# Mutating an antibody against a cupin type-2 domain-containing protein

The target is a cupin type-2 domain-containing protein: MPPAKINLAEKLNQFTEHWSPKIIAPYEDYQFKLAKLKGEFVWHSHPESDEAFLVLDGVLRLDFRDGSVSVGQGEMLVVPKGVEHKPSAEFPCQVMVLVRAGTVNTGNAPVSELTSDPTASI

The starting antibody Fv is: VH: QVQLVQSGAEVKKPGSSVKVSCKASGYTSSYHFVHWVRQAPGQGLEWMGEILPAPGLTDYNQRFKGRVTITADESTSTAYMELSSLRSEDTAVYYCARDDGLVADVLSIWGQGTLVTVSS VL: DIVMTQTPLSLSVTPGQPASISCRSSQSLLGYLGKQALHWYLQKPGQSPQLLIYEASNRFSGVPDRFSGSGSGTDFTLKISRVEAEDVGVYYCMQSYHIRDTFGQGTKLEIK

A model of the two together, with the target as the first chain:
């Protein structure tokens, strides 16, 4: 039997949380996740994982200590491990994230109520 | 089903502040925005601001920025809206609202409203 | 801020007759996947607002099929095919395209 395809629009319709990435598929020791973003998140980094963002809808701004990048629909950016960044979106933005399994959304920031469940899947 | 239950009506003097609570009952995560919307007597709906409770991320209507503070207590599933330096024009019903987990960015669940009366 | 303009601001309708309410936004509300970030609410007398139509044309759960929404971009319409006494109240459009939501002024519907 062939592997099942994943419809991203259908998966995006299965949750309404923001800043709470949801696992949609494994990829070796990485995971594809979907996230809905709006407003401004916190400065953080991921010491153990690169983090790829693929923008499906809207515009994601990534602030770095030495500049900022806006990533639009159909564009992507990979944040190397250890690089501090702050994501934000002025308009509701939907992204796919590829990151090592077990990576928490707040990265190296102190564990707090900000930290979402890294094992949540849909 | 998630329900939003707000604190009771308040009568306040000009220059004081009010803090209205909005408690979510039922199972829900803290990664849904809670919005605050007010309605003065005989007037339309006016969006005041929002909070994402878990991270504490807020955004405010610019006309209220500086007087409104929205907070949340994740452990009690309660959001708060505090409006300071009250004026008679702040007399209104204050609502909290959020999505129901089915459609994002839509205000499908509303609290019952809290009447705040500002009078000397 | 995205400005939402409703017309008319007041309607008086004979029961059983149709009603139509227009909402116009100061900029397009069309999202990437073809979703219109425009929603309709009804506030019945003495009640909190309730969702009627989401994303321009989808009826929310429990909303009678006499309610329909249409439109795209900047121009949207809510229609009631046959008005009933329970439809009395104030109708609001709202945009969620920008993180800072805005409402139209409201349209009061009355039975004559």
């Amino acid at each position: 039997m062939p592997p099942a395809k994943i419809n991203l629009a259908e998966k995006l319709n299965q949750f309404t949380e923001h800043w709470s990435p949801k696992i949609i598929a494994p990829y070796e020791d990485y995971q594809f996740k979907l996230a809905k973003l709006k407003g401004e998140f916190v400065w953080h980094s991921h010491p153990e994982s690169d983090e790829a963002f693929l923008v499906l809808d809207g515009v994601l701004r990534l602030d770095f200590r030495d500049g900022s990048v806006s990533v639009g629909q159909g564009e992507m950016l990979v944040v190397p491990k250890g690089v501090e960044h702050k994501p934000s979106a002025e308009f509701p933005c939907q992204v796919m994230v590829l990151v090592r399994a077990g990576t928490v959304n707040t990265g190296n920031a102190p564990v707090s109520e900000l930290t979402s469940d890294p094992t949540a899947s849909i | 089903q998630v329900q939003l239950v707000q604190s009771g009506a308040e009568v306040k003097k000009p220059g004081s502040s009010v803090k209205v609570s909005c408690k979510a009952s039922g199972y829900t995560s803290s990664y849904h925005f809670v919005h605050w919307v007010r309605q003065a007597p005989g007037q339309g709906l006016e969006w005041m601001g929002e909070i994402l409770p878990a991270p504490g991320l807020t955004d405010y209507n610019q006309r209220f920025k500086g007087r409104v503070t929205i907070t949340a207590d994740e452990s009690t599933s309660t959001a708060y809206m505090e409006l300071s330096s009250l004026r008679s024009e702040d007399t209104a019903v204050y609502y909290c609202a959020r999505d129901d987990g089915l459609v994002a960015d839509v205000l499908s669940i509303w609290g019952q409203g809290t009447l705040v009366t500002v009078s000397s | 801020d995205i400005v939402m303009t409703q017309t008319p601001l007041s309607l008086s309708v004979t029961p059983g007759q149709p009603a139509s309410i227009s909402c116009r936004s100061s900029q397009s509300l069309l999202g990437y996947l073809g979703k219109q970030a425009l929603h309709w609410y009804l506030q019945k007398p003495g009640q909190s607002p309730q969702l009627l139509i989401y994303e321009a044309s989808n009826r929310f759960s429990g909303v009678p099929d006499r309610f329909s929404g249409s439109g795209s971009g900047t121009d949207f319409t809510l229609k009631i095919s046959r008005v009933e006494a329970e439809d009395v109240g104030v109708y609001y459009c709202m945009q969620s395209y920008h993180i800072r939501d805005t409402f139209g002024q409201g349209t009061k519907l009355e039975i004559k």

Nothing here has been made or tested in a lab; structures and binding effects alike are predictions.

## Design 1: H:Y31H and H:P55Y

Problem: H:Tyr31 rests against target Glu17, Trp19, Ser20 and Ser116, and hydrogen-bonds to the backbone of His18 and residues 113–116. H:Pro55 touches Leu114. (H: and L: mark the heavy and light chains, unprefixed residues are the target's, and each chain is numbered sequentially.) Could you tell me whether H:Y31H with H:P55Y improves affinity?

Solution: Yes, predicted affinity improves, and both mutations carry forward. H:His31 gives up the Trp19 contact and the bonds to 113–116. H:Tyr55, however, lies against Trp19, Phe41, Thr106 and Thr115, hydrogen-bonding to Asn105 and the Trp19 and Ser116 backbones. A hydroxyl-tipped ring plausibly suits this aromatic and polar patch, though neither mutation is tried alone.

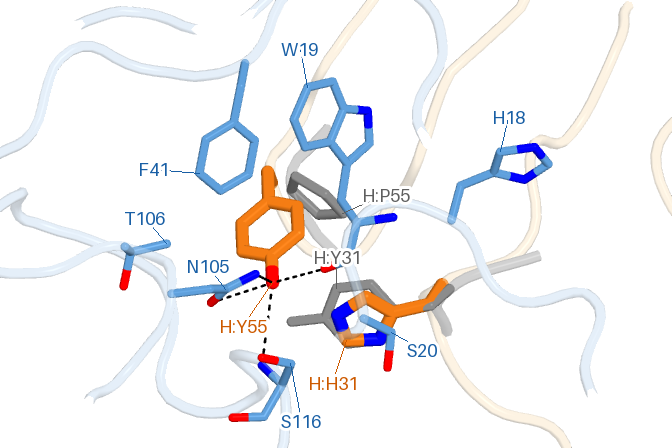
H:Y31H and H:P55Y, with old side chains gray, new ones orange, and target residues including Trp19, Phe41 and Asn105 blue. Only one of the repeated predictions is pictured each time, with dashes for its possible hydrogen bonds; the discussion ignores those that don't recur across predictions.

## Design 2: H:H32A and H:D105E

Problem: H:His32 touches Thr16 and Glu17, while H:Asp105 hydrogen-bonds to His18 and forms a salt bridge with Lys38. Is the H:H32A, H:D105E variant stronger or weaker than the running best?

Solution: It is predicted to be weaker. H:Glu105 keeps both interactions and reaches Pro92, but H:Ala32 makes no lasting contact, and H:Asp99 loses its bond to Thr16. Alanine may be too small, or glutamate too long.

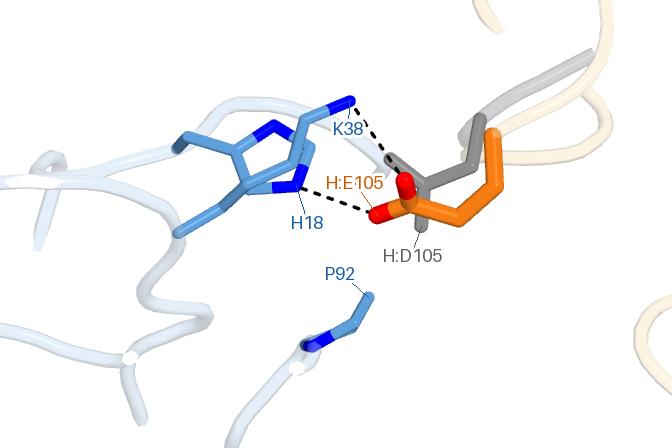
H:D105E beside target His18, Lys38 and Pro92.

## Design 3: H:H32I

Problem: H:His32, in CDR-H1, still lies against Thr16 and Glu17. Excuse the basic question, but what does H:H32I do to affinity?

Solution: It raises predicted affinity and is kept. Isoleucine touches only Glu17, and H:Ser29 now touches and hydrogen-bonds to that residue, although L:Leu33 loses a backbone bond to Asp57. Branched bulk may position the heavy-chain loop better than histidine or alanine does.

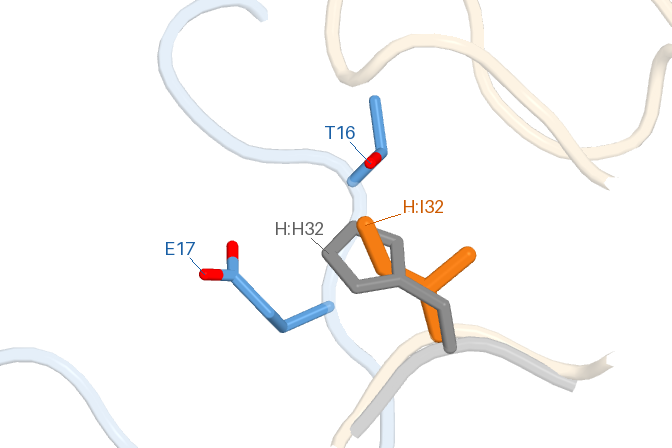
H:H32I beside target Thr16 and Glu17.

## Design 4: L:Y97R

Problem: L:Tyr97 in CDR-L3 leans on Phe91. Does L:Y97R enhance affinity over the running best?

Solution: No, modelled affinity is comparable, so tyrosine stays. Arginine also meets Phe91, and its long side chain probably substitutes for the ring. An H:Glu50 salt bridge to Lys38 and an L:Tyr32 contact with Leu56 appear without evident benefit.

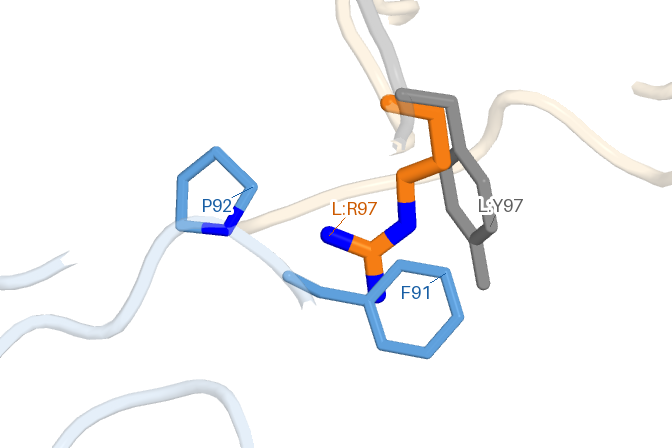
L:Y97R beside target Phe91 and Pro92.

## Design 5: L:S96T

Problem: Neighbouring L:Ser96 only grazes Pro92. If the binder carried L:S96T, would binding get stronger?

Solution: No, it is expected to stay about the same, and serine remains. Threonine also just brushes Pro92, so its extra methyl probably has little to grip.

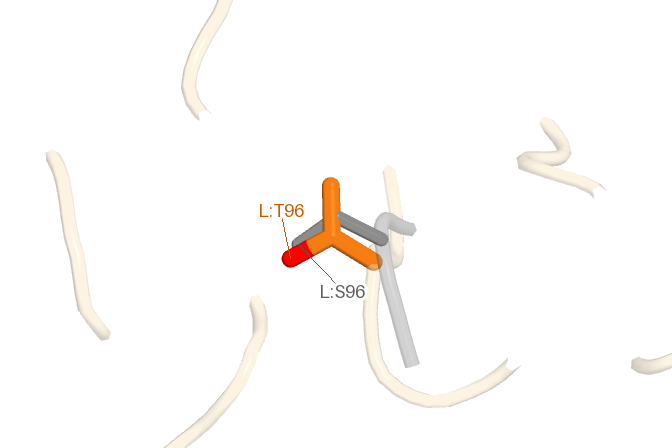
L:S96T, with no target residue close enough to draw.

## Design 6: H:H31Y, H:Y55P and L:A37S

Problem: H:His31 contacts Glu17, His18, Ser20 and Ser116, H:Tyr55 occupies the patch around Trp19, and L:Ala37 has no steady partner. Can you tell whether H:H31Y, H:Y55P and L:A37S together improve affinity?

Solution: No, predicted affinity drops. H:Tyr31 bonds to the Glu113 and Thr115 backbones, but H:Pro55 reaches only Leu114, H:Leu57 loses Phe41, and L:Ser37 finds no partner. The heavy-chain mutations undo design 1, which likely explains the loss.

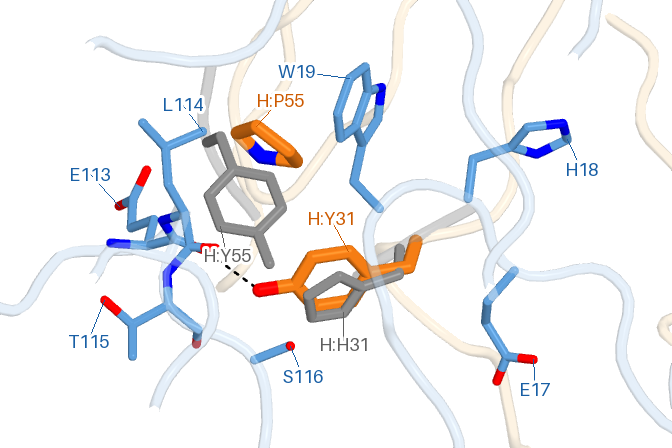
H:H31Y and H:Y55P near target Glu17, Trp19 and Leu114.

## Design 7: L:Y32F

Problem: L:Tyr32 in CDR-L1 sits against Asp57 and Gly58. Which better describes L:Y32F, a stronger binder or a weaker one?

Solution: Neither; it is predicted to bind equivalently and is not kept. Phenylalanine retains those contacts, adds Gln73 and makes a backbone bond to Asp57. The hydroxyl seems dispensable.

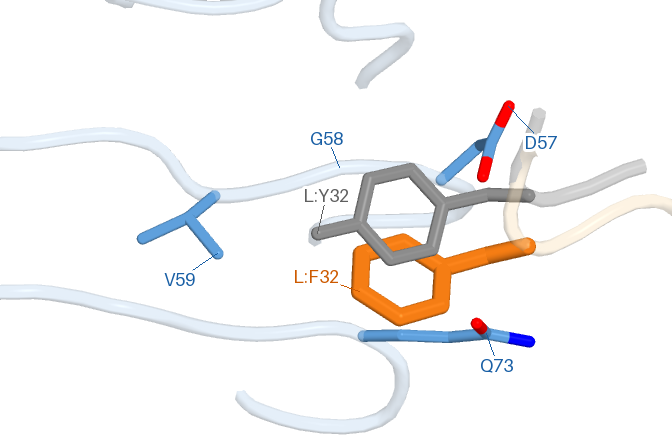
L:Y32F beside target Asp57, Gly58 and Gln73.

## Design 8: H:V103I

Problem: H:Val103 in CDR-H3 skims Thr16. What does H:V103I do to affinity?

Solution: It leaves computed affinity alone, so valine stays. Isoleucine likewise only skims Thr16, suggesting that this position is peripheral.

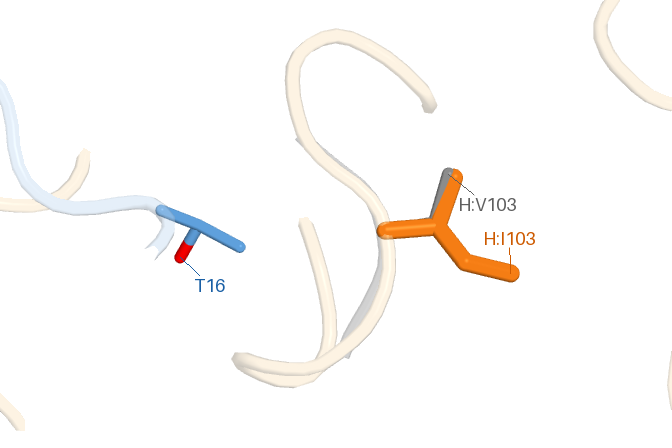
H:V103I near target Thr16.

## Design 9: H:Y55N, H:V103N and L:H98N

Problem: H:Tyr55 engages Trp19, Phe41, Asn105 and their surroundings. H:Val103 grazes Thr16, and L:His98 bonds to Glu90 while touching Phe91. Does combining H:Y55N, H:V103N and L:H98N enhance affinity?

Solution: No, predicted affinity is greatly diminished. H:Asn55 manages only a Leu114 contact and a bond to the Glu40 backbone. H:Asn103 has no steady contact, and L:Asn98 loses Glu90. New hydrogen bonds from H:His31 apparently cannot compensate for the missing rings, though the three effects are inseparable.

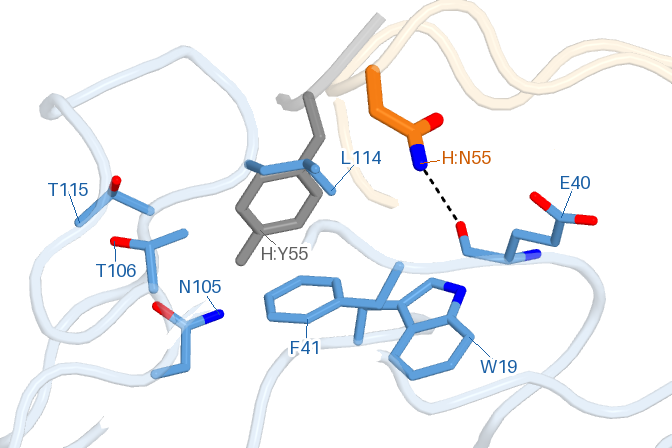
H:Y55N among target Trp19, Glu40, Phe41 and Leu114.

## Design 10: H:L52I and L:Y32N

Problem: H:Leu52 in CDR-H2 presses against His18 and Trp19, and L:Tyr32 against Asp57 and Gly58. Would H:L52I with L:Y32N strengthen binding?

Solution: No, binding is expected to weaken. L:Asn32 hydrogen-bonds to Asp57 and Gln73, and H:Ile52 keeps both partners, but H:Leu57 loses Trp19. Isoleucine's different branching may disturb nearby packing, or asparagine's bonds may not repay the cost of shedding water.

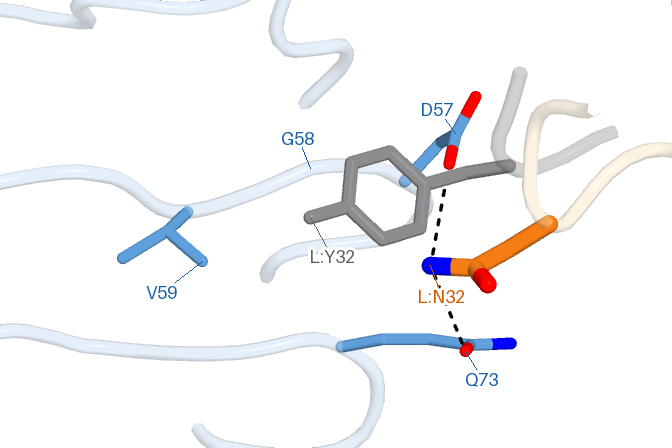
L:Y32N beside target Asp57, Gly58 and Gln73.

## Design 11: H:H31N, H:F33Y and L:Y32F

Problem: H:His31 spans Glu17, Ser20 and Ser116, H:Phe33 covers His18 and Lys38, and L:Tyr32 meets Asp57 and Gly58. Could you say whether H:H31N, H:F33Y and L:Y32F improve affinity?

Solution: No, modelled affinity drops, despite new bonds from H:Asn31 to the His18 and Trp19 backbones and from H:Tyr33 to the Lys38 backbone. Since L:Y32F is neutral alone, suspicion falls on the heavy chain, where H:Asn31 no longer reaches Ser116.

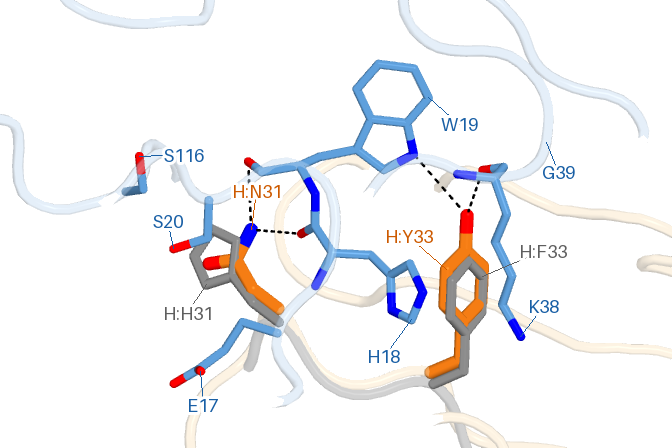
H:H31N and H:F33Y near target His18, Lys38 and Ser116.

## Design 12: H:H31S and H:L57H

Problem: H:His31 touches Glu17, Ser20 and Ser116, while H:Leu57 in CDR-H2 nestles against Trp19 and Phe41. Do H:H31S and H:L57H make a stronger binder or a weaker one?

Solution: A much weaker one, by prediction. H:Ser31 loses Ser20 and Ser116, and H:His57 leaves both aromatic rings to bond with the Glu40 backbone. Lost packing at both sites is the likely cost.

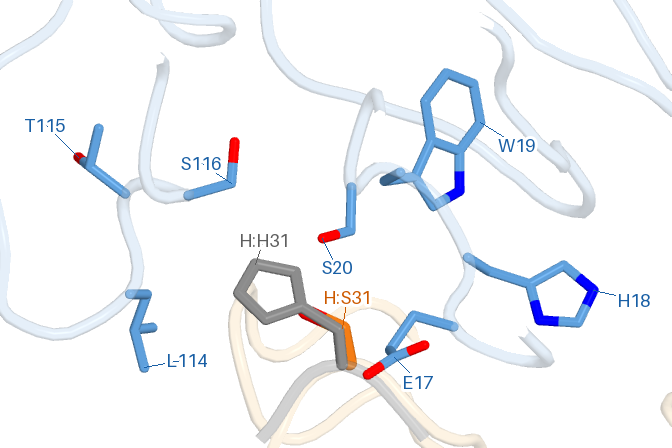
H:H31S near target Glu17, Ser20 and Ser116.

## Design 13: H:F33I

Problem: H:Phe33 in CDR-H1 lies against His18 and Lys38. How does H:F33I affect affinity?

Solution: It reduces predicted affinity. Isoleucine touches the same residues, so the contacts offer little explanation. A flat ring may simply fit better against histidine and the lysine's carbon chain.

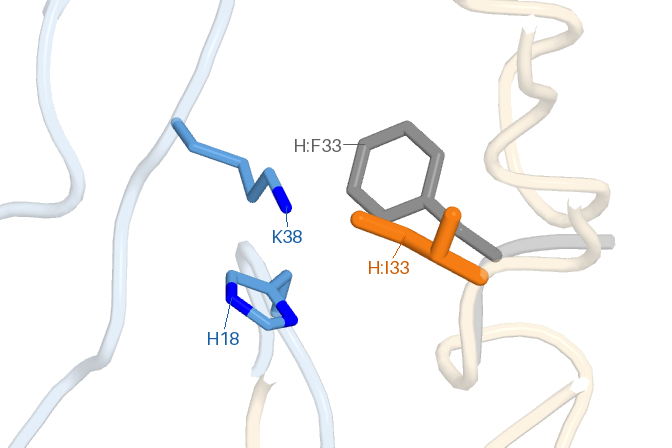
H:F33I beside target His18 and Lys38.

## Design 14: H:L102T, L:G31S and L:D101Y

Problem: H:Leu102 in CDR-H3 grazes Thr16, while L:Gly31 in CDR-L1 and L:Asp101 in CDR-L3 have no steady target contact. Do H:L102T, L:G31S and L:D101Y enhance affinity over the running best?

Solution: Yes, computed affinity is enhanced, and all three carry forward. L:Ser31 hydrogen-bonds to Asp57 and L:Tyr101 to Lys38, while H:Thr102 only brushes Asn13 and Thr16. Offering hydroxyls to two charged residues plausibly helps, but no single mutation can claim the gain.

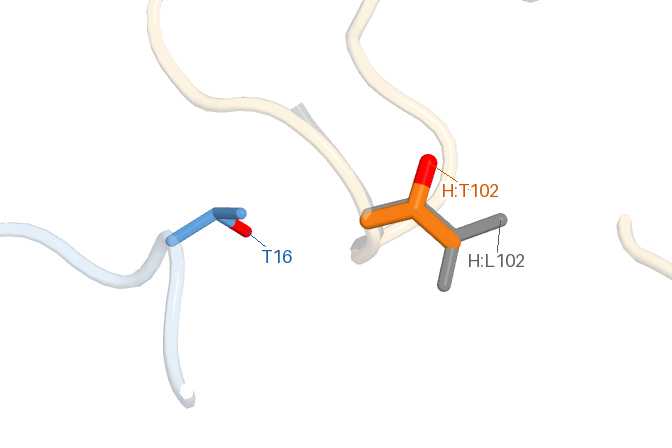
H:L102T near target Thr16.

## Design 15: L:Y32D

Problem: L:Tyr32 now touches Gln73 and makes a backbone bond to Asp57. If the binder carried L:Y32D, would binding get stronger?

Solution: Yes, it is predicted to strengthen, and the mutation is kept. L:Asp32 retains those interactions, rests against Asp57 and hydrogen-bonds to the Gly58 backbone. That bond, unseen with tyrosine, phenylalanine or asparagine, may outweigh repulsion from the similarly charged Asp57.

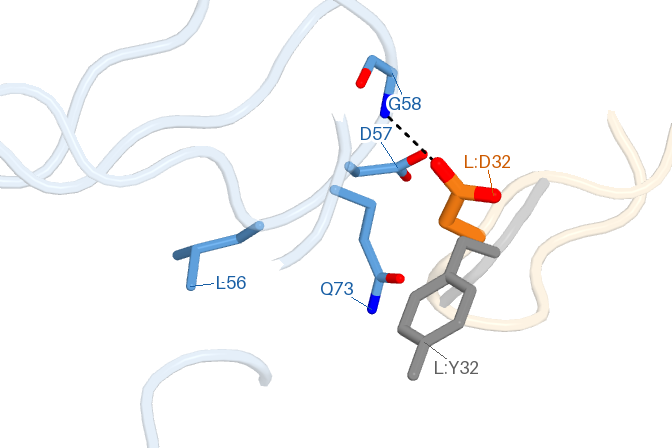
L:Y32D beside target Asp57, Gly58 and Gln73.

## Design 16: L:K35V

Problem: L:Lys35 in CDR-L1 hydrogen-bonds to Asn13. Can you tell me whether L:K35V improves affinity?

Solution: No, predicted affinity holds steady, and lysine stays. Valine makes no lasting contact, so the lost bond is probably worth little, perhaps because water readily replaces it.

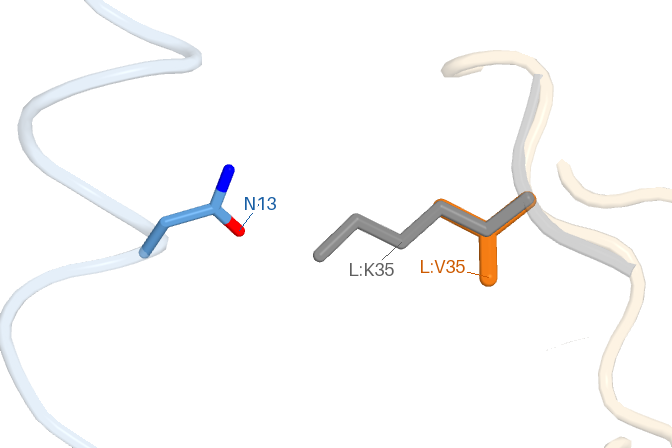
L:K35V near target Asn13.

## Design 17: H:H31N and L:D32F

Problem: H:His31 reaches Glu17, Ser20 and Ser116, and L:Asp32 engages Asp57, Gly58 and Gln73. Is the H:H31N, L:D32F variant stronger or weaker than the running best?

Solution: It is modelled as weaker. H:Asn31 adds a bond to the His18 backbone but loses Ser116, L:Phe32 lacks the Gly58 bond, and H:Tyr55 loses its bond to Trp19. Either mutation could be responsible.

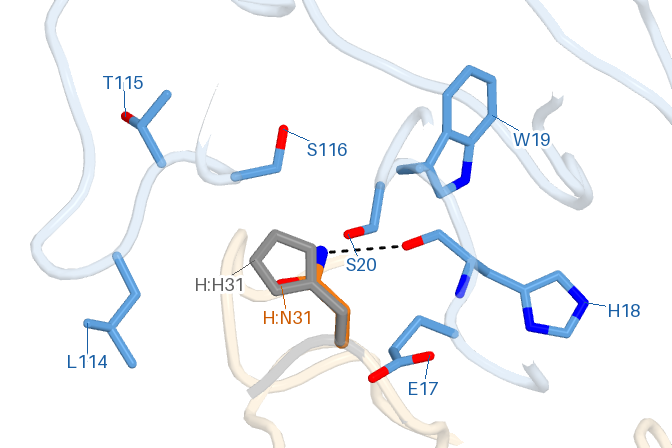
H:H31N near target His18, Ser20 and Ser116.

## What this target wants from a binder

Design 15 is the overall best, with a confidently modelled interface and far better predicted binding than the start. It carries H:Y31H, H:H32I, H:P55Y, H:L102T, L:G31S, L:Y32D and L:D101Y.

Its sequence is: VH: QVQLVQSGAEVKKPGSSVKVSCKASGYTSSHIFVHWVRQAPGQGLEWMGEILPAYGLTDYNQRFKGRVTITADESTSTAYMELSSLRSEDTAVYYCARDDGTVADVLSIWGQGTLVTVSS VL: DIVMTQTPLSLSVTPGQPASISCRSSQSLLSDLGKQALHWYLQKPGQSPQLLIYEASNRFSGVPDRFSGSGSGTDFTLKISRVEAEDVGVYYCMQSYHIRYTFGQGTKLEIK

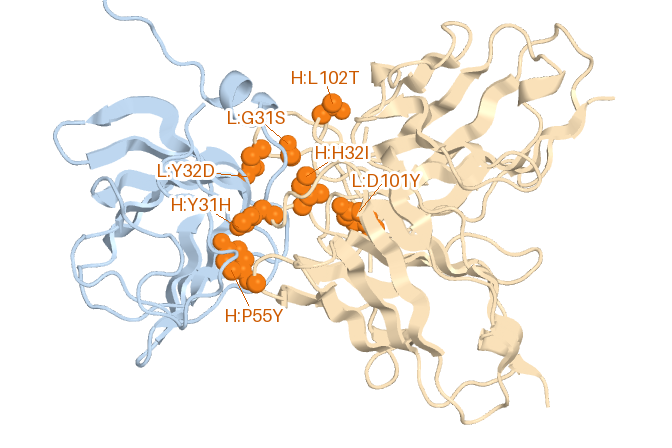
The final complex, with the target pale blue, the binder pale orange and mutated side chains as orange spheres.

The predictions favor covering Trp19 and Phe41 with a hydrogen-bonding aromatic at H:55, supported by leucines at H:52 and H:57. Along Glu17 and His18, they favor histidine at H:31, a branched hydrophobe at H:32 and phenylalanine at H:33. Of these positions, only H:32 and H:33 have evidence from single mutations.

Elsewhere, the favored partners are largely polar. Lys38 pairs with acids at H:50 and H:105 and tyrosine at L:101, while Glu90 bonds with histidine at L:98. The Asp57–Gly58 region takes short hydrogen-bonding side chains, serine at L:31 and aspartate at L:32.

The predictions discourage combinations that shrink H:31 or H:55 or make H:57 polar, even when new hydrogen bonds appear. They also disfavor replacing the H:33 ring with isoleucine. Conservative swaps at the fringe, such as L:96 and H:103, offer no expected gain.